Q: What surface does the binder cover?

A: It covers several helices and a loop of a MarR-type helix-turn-helix protein from Nocardia. Hydrophobic side chains on the helices lie beside a loop bearing a proline and charged residues.

Q: Here is the target: MHVSEPQWLEPDEARTWRAYIDASRLLQGVMERQLSHDSGIGFADFEILVALSEAPDRRLRMADVADRIMTTRGGVSRALARLVRAGWAERVNCEDDGRGVWAVLTDAGWAKLVETAPGHVDTVRRQLFDALSPDEVGQLGDVLSRIVEHLDPAAAQRAAERSRT

And here is the starting antibody Fv: VH: EVQLVESGGGLVQPKGSLKLSCATSGFNFEDYLFHWVRQAPGKDLEWVARIYIKEFSYATYYAASVKDRITISRDDSQSMLYLEMNSLRSEDTAMYYCVRMPFLAFQPPDEFWGQGTTLTVSS VL: EIQMTQTTSSLSASLGDRVTISCRASQDVDALVNWYQQQPDGAVKLLIYYDNKLQSGVPSRFSGSGSGTDYSLTITNLEQEDIATYFCQQSFGNRETFGGGTKLEIK

The predicted pose of the binder on its target:
Amino acid sequence: MHVSEPQWLEPDEARTWRAYIDASRLLQGVMERQLSHDSGIGFADFEILVALSEAPDRRLRMADVADRIMTTRGGVSRALARLVRAGWAERVNCEDDGRGVWAVLTDAGWAKLVETAPGHVDTVRRQLFDALSPDEVGQLGDVLSRIVEHLDPAAAQRAAERSRT
Amino acid sequence: EVQLVESGGGLVQPKGSLKLSCATSGFNFEDYLFHWVRQAPGKDLEWVARIYIKEFSYATYYAASVKDRITISRDDSQSMLYLEMNSLRSEDTAMYYCVRMPFLAFQPPDEFWGQGTTLTVSS
Amino acid sequence: EIQMTQTTSSLSASLGDRVTISCRASQDVDALVNWYQQQPDGAVKLLIYYDNKLQSGVPSRFSGSGSGTDYSLTITNLEQEDIATYFCQQSFGNRETFGGGTKLEIK
């Protein structure tokens, strides 16, 4: 049996990896703090509200929620429970086919999203896009899209369909 | 410039059929939701039908007053929206508008309306 | 379904006047009320969205206000082109509904 040496990262790759990790953690922290402070919700809560609001009839099956926000079904279940307690979402059993549970955005949940979205968009603009040129925004989008395609081709196909120009 | 142009209206006999078209330009058609909205003479604006994007398999929804008689459809390759109406009744006489709706929750609710086309169902 | 009521069906005013058009919702709609202008030729455009936000390209003499169930559109310094019918609409519920409209005429 041969235990191979890893192919160590080149200096440029190591710097990029560190920058990616640091930027990811800083951005996540900023977004979580902004949503908590301004709107009293977490990032996962916000992502579920967005996904439901974009869906036909403001509803998605639980599995589809998890796929759209790229997280575990357990994480979705916990966040949805918080949204249900707040009156912003509900669970509806599909009695017609006996399959699964729908997550449904309530009218109050829609109003919460409309209230929350401007402050969140402003934060994303100030904390990320104001630091970049228009060309750099395009380059970053291209690079991140390739990474998503590599890690999860099915998710990349759904995202490309949403972003098609 | 963004344009939505309805056509295909006119005079139709009761129980007849008609297909309205909405030709669009100046934006990426495939990225948007669309509605048809109508207004009968002297009446309120009434939402009629809605169609979603390809990601949701072009899901459609209809007002109860027109369900089963009306079909909304879209052709993304030609940037065209359609409303096919069957079993027409006098109460279907109205001005019909196609309306572009933003899809993404991060956009303001920036609706864009066509100029309308008139459907008259003769007596 | 949420009903929107505009009890005033028509309103007359003079050029330069300030007018207020009222709209009442059948329930609290959390300020998710839009205002539309329908010109005499039938053309429709959005003026105000989510109670008080001005749509791009709309003159600042238009403004919205309200809360809960009661909303209004205010037009100052009336101009000839403001001859139109004005509709409120709620976007709180998944099924949007419109008010009956208020026709504005200039003496």

How do they meet?

A: H: and L: mark the heavy and light chains, target residues have no prefix, and numbering is sequential along each chain. CDR-H2 covers the loop around P56, CDR-H3 reaches F46 and V50, and the light chain spans R58 and the helix carrying W110, A111 and V114. All structures here, and every gain, loss or tie, are computed rather than measured.

Q: With the starting design as the incumbent, what does L:N94→E do?

A: Computed binding goes down sharply. This CDR-L3 asparagine hydrogen-bonds to D57 and rests against R58. Glutamate may bring negative charge too near D57, but the design has no reliable pose to confirm that.

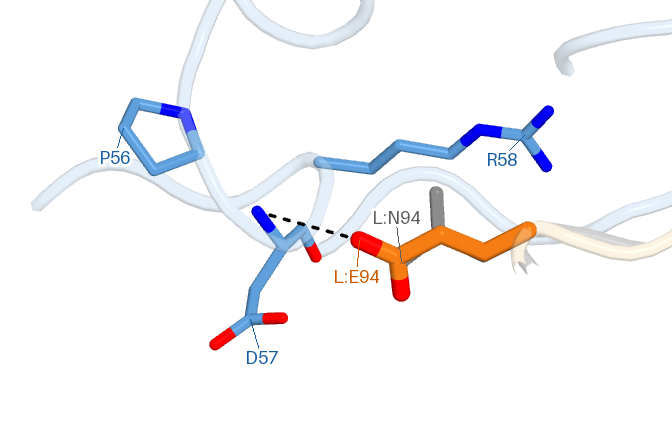
L:N94→E near P56, D57 and R58, with the old side chain gray, the new one orange and target residues blue. The close-ups each come from a single predicted structure, whose polar contacts are dashed; the text counts only contacts that most of the models share.

Q: How does H:F56→G fare?

A: It ranks far lower. The CDR-H2 phenylalanine lies against E54, A55 and P56, and with glycine the complex cannot be placed with confidence. Removing the ring probably takes away important packing on this loop.

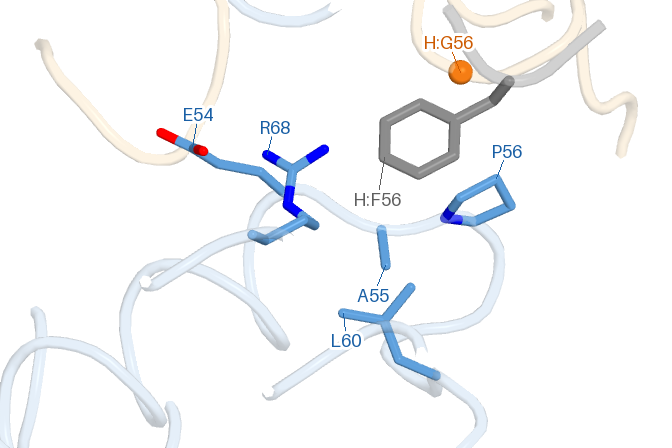
H:F56→G laid onto the incumbent's pose, with E54, A55, P56, L60 and R68.

Q: And L:G93→R?

A: It underperforms in silico. This CDR-L3 glycine only grazes R58 and D107. Arginine might crowd the loop or repel R58, though its position is uncertain.

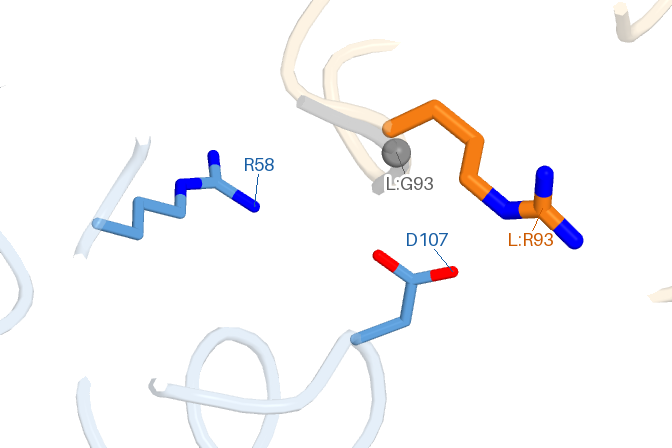
L:G93→R beside R58 and D107.

Q: What about L:S91→G in the same loop?

A: The change is predicted to diminish binding greatly. Serine makes a backbone hydrogen bond to W110, while the glycine design has no dependable pose. Glycine keeps its backbone atoms, so the serine side chain may matter for shaping the loop.

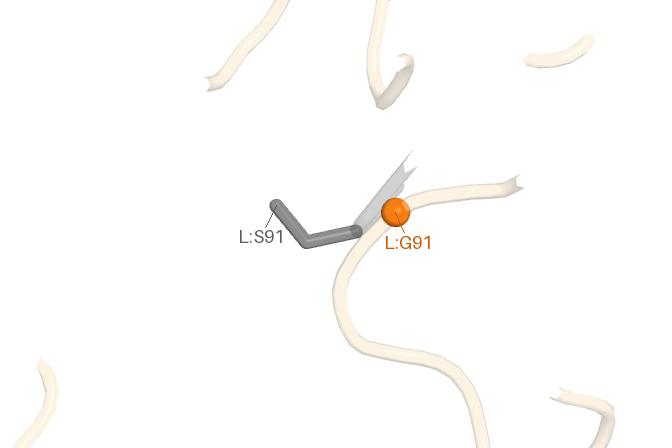
L:S91→G, with no target residue near enough to draw.

Q: What happens with H:L104→Y and L:G93→M together?

A: The design ranks lower. In the incumbent, H:L104 in CDR-H3 just brushes E54, as L:G93 does R58 and D107. The new contacts are uncertain. Both changes add bulk, and neither can be blamed alone.

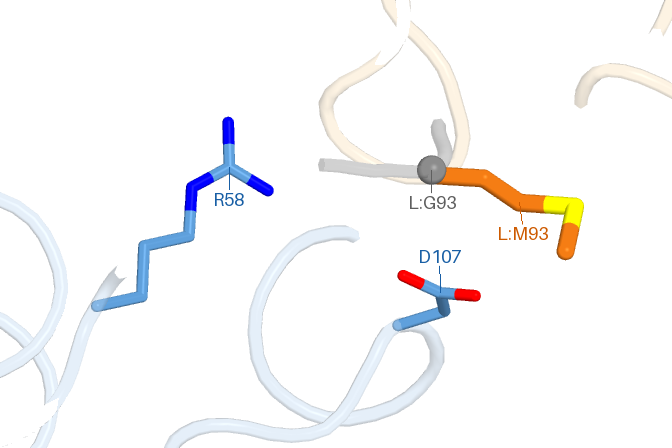
L:G93→M beside R58 and D107.

Q: How about H:D31→L in CDR-H1?

A: Computed binding goes up, and this design becomes the incumbent. Aspartate only skims R162 and T165, and leucine makes no lasting target contact. Elsewhere, H:F56 gains packing on L60, H:A105 on W110 and H:F106 on L113. Meanwhile H:F103 leaves E54, H:A105 loses its backbone hydrogen bond to E54, and H:F106 leaves V121. The benefit may be indirect, through a shift in how the heavy chain sits.

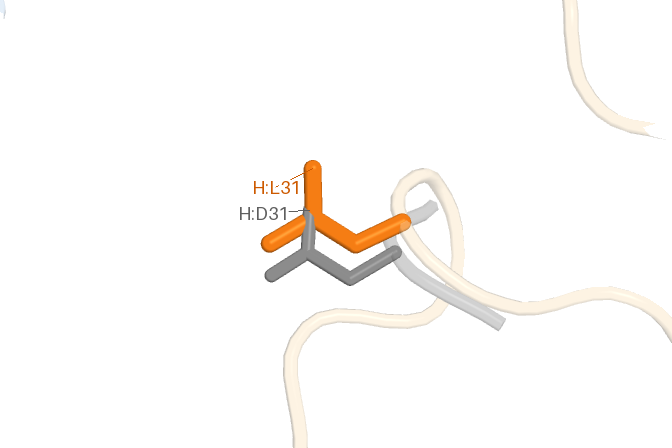
H:D31→L, with the old binder laid onto the new pose and no target residue near enough to draw.

Q: With H:L31 carried forward, what does H:L104→D do?

A: It is predicted to diminish binding. A glancing contact with E54 becomes a close approach of two negative charges. L:N94 gains a hydrogen bond to D57, but the packing on L60, W110 and L113 disappears. Repulsion from E54 plausibly unsettles the fit.

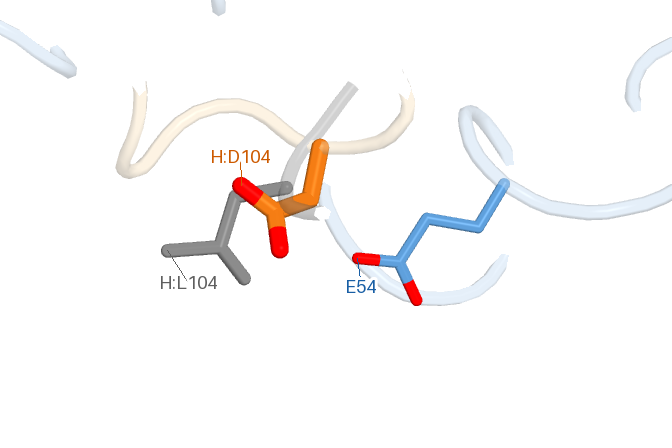
H:L104→D next to E54.

Q: And H:F56→Y?

A: It underperforms badly in silico. The incumbent's phenylalanine nestles among E54, A55, P56, L60 and R68, whereas tyrosine yields no trustworthy pose. Its hydroxyl may lack room or a hydrogen-bonding partner. Taken with the glycine result, this suggests a site closely matched to phenylalanine.

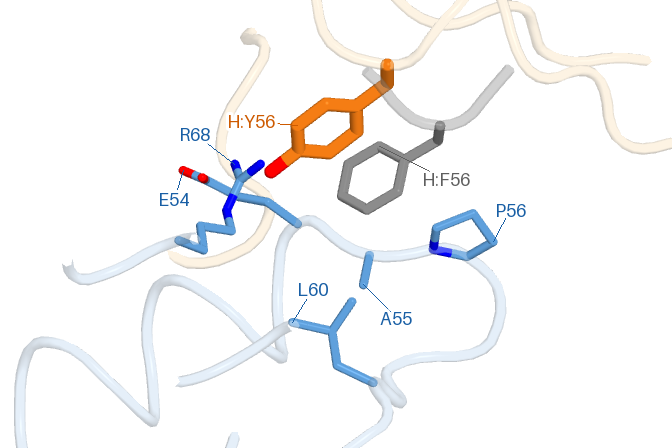
H:F56→Y laid onto the incumbent's pose, with E54, A55, P56, L60 and R68.

Q: What comes of L:L32→F in CDR-L1?

A: Computed binding goes down steeply. Leucine sits against A111 and V114. A larger, rigid ring may not fit against that helix, although the new arrangement is too uncertain to show a clash.

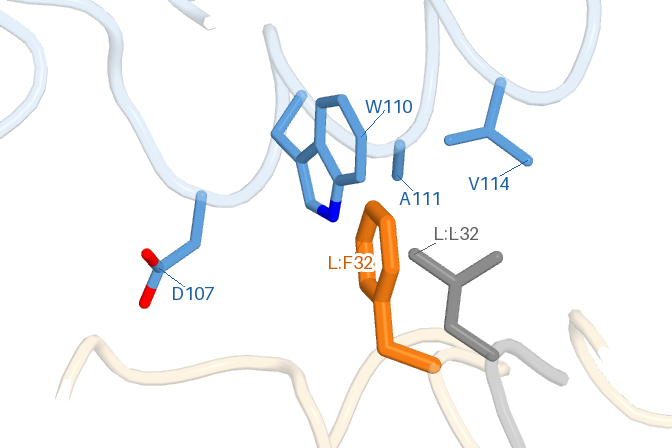
L:L32→F laid onto the incumbent's pose, with D107, W110, A111 and V114.

Q: How does H:L104→R compare?

A: It ranks about level, so the incumbent stays. Where leucine hardly reaches E54, arginine forms a salt bridge with it, and also lies against R162 and hydrogen-bonds to its backbone. H:L31 picks up R164 and T165, and H:E55 packs against R68. However, H:F56 loses L60 and H:F106 loses L113. The new contacts may simply be offset by lost hydrophobic packing.

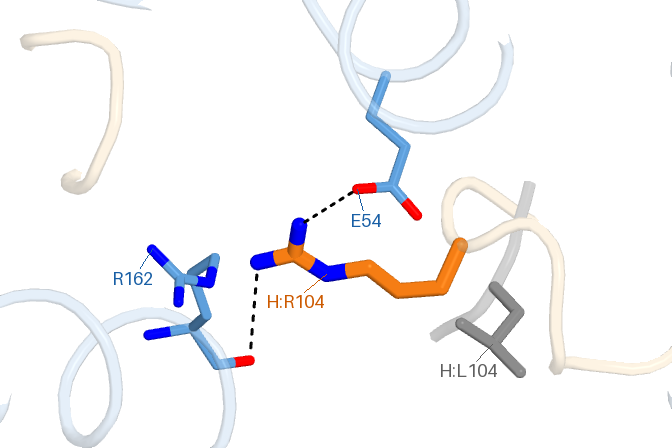
H:L104→R with E54 and R162.

Q: What about L:D30→L combined with L:N94→D?

A: That design ranks far lower. In CDR-L1, leucine touches A111 just as aspartate does. L:D94 turns packing on R58 into a salt bridge but sits near the negative D57, and L:F92 loses A111. Repulsion from D57 would fit the earlier glutamate result too, but this pair does not separate the two changes.

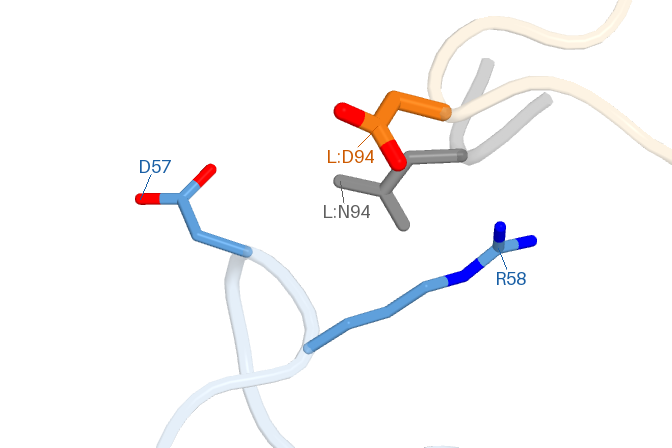
L:N94→D with D57 and R58.

Q: And L:S91→Q?

A: It is predicted to diminish binding severely. The backbone hydrogen bond to W110 survives, and H:A105 even gains contact with S53, so the contacts do not explain the drop. Since both glycine and glutamine fare poorly, serine's size may suit the loop.

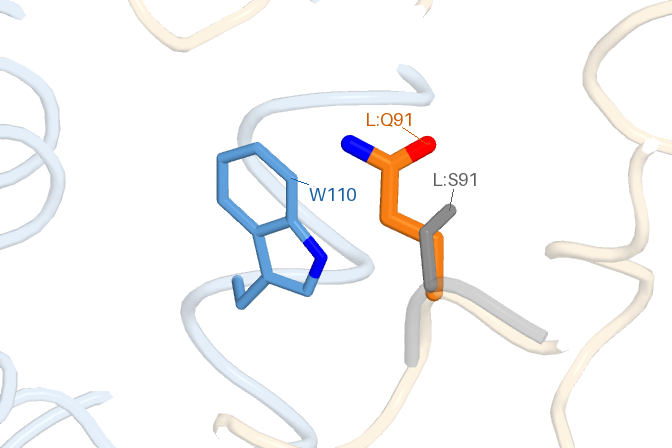
L:S91→Q beside W110.

Q: What does L:D30→I do?

A: Computed binding goes far down. Isoleucine keeps the contact with A111, but L:L32 loses its own, H:F56 loses L60, and the salt bridge from H:E55 to R68 breaks. Aspartate may help set the binder's orientation in a way a hydrophobic residue does not. That would also fit the design containing L:D30→L.

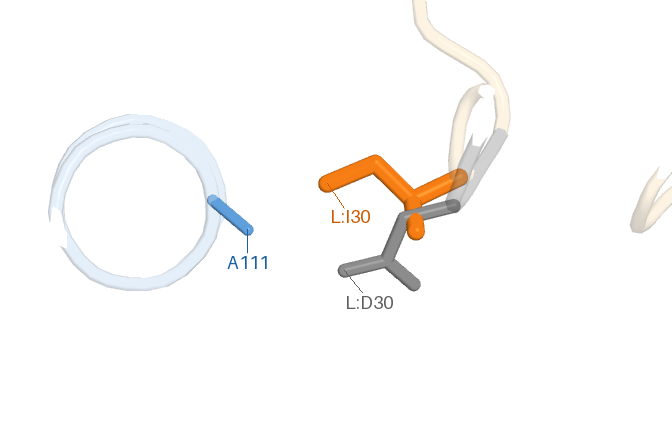
L:D30→I beside A111.

Q: How do L:L32→I and L:V33→L fare together?

A: They outperform the incumbent in silico, and both are kept. Isoleucine lies against A111 and V114 as leucine does, and neither residue at L:33 holds a steady target contact. H:A105 regains its backbone hydrogen bond to E54 and packs against it, while L:F92 loses A111. A subtle reshaping of CDR-L1 may reseat the binder, but neither change can take the credit alone.

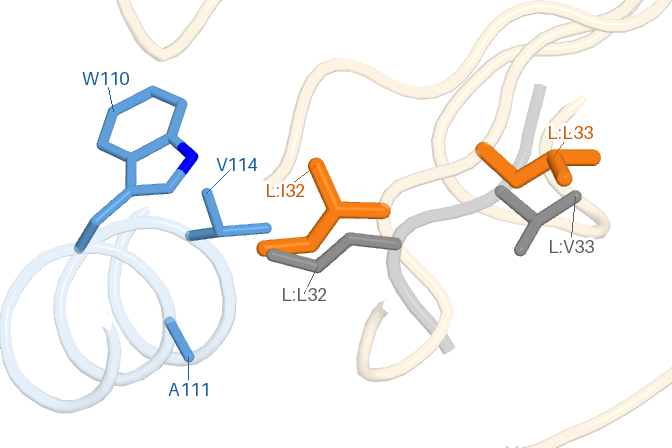
L:L32→I and L:V33→L with W110, A111 and V114.

Q: Which design is best overall?

A: The one carrying H:D31→L, L:L32→I and L:V33→L. It ranks far higher than the start, and its interface is predicted with moderate confidence. Its sequence is: VH: EVQLVESGGGLVQPKGSLKLSCATSGFNFELYLFHWVRQAPGKDLEWVARIYIKEFSYATYYAASVKDRITISRDDSQSMLYLEMNSLRSEDTAMYYCVRMPFLAFQPPDEFWGQGTTLTVSS VL: EIQMTQTTSSLSASLGDRVTISCRASQDVDAILNWYQQQPDGAVKLLIYYDNKLQSGVPSRFSGSGSGTDYSLTITNLEQEDIATYFCQQSFGNRETFGGGTKLEIK

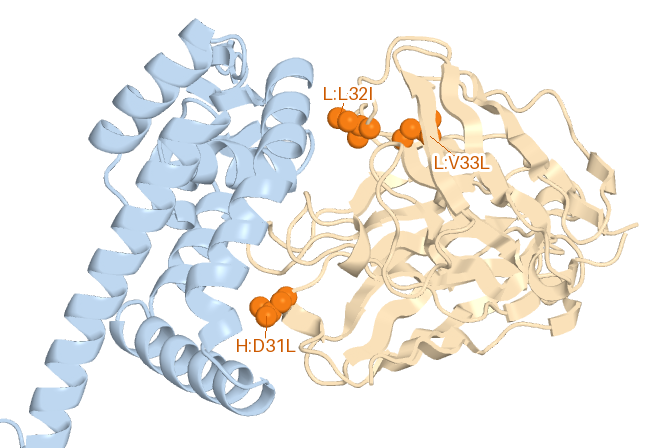
The whole final complex, with the target pale blue, the binder pale orange and side chains that differ from the start as orange spheres.

Q: So what does this target want from a binder?

A: The predictions favor closely fitted hydrophobic packing. They call for phenylalanine at H:56 against A55, P56 and L60, supported by H:Y52 and H:Y61, and a branched aliphatic side chain at L:32 against A111 and V114. H:F106 covers F46, V50, L113, A117 and V121, H:A105 meets E54 and W110, and H:E55 pairs with R68, though no change tests those three.

In CDR-L3, whose backbone hydrogen-bonds to W110 and R58, the predictions favor keeping serine at L:91, glycine at L:93 and neutral asparagine at L:94. They also favor aspartate at L:30 and, away from direct contact, leucine at H:31. They disfavor acidic side chains at H:104 and L:94, near E54 and D57, as well as phenylalanine at L:32 and glycine or tyrosine at H:56. An added salt bridge brings no predicted gain in these designs, so they favor preserving the existing packing first.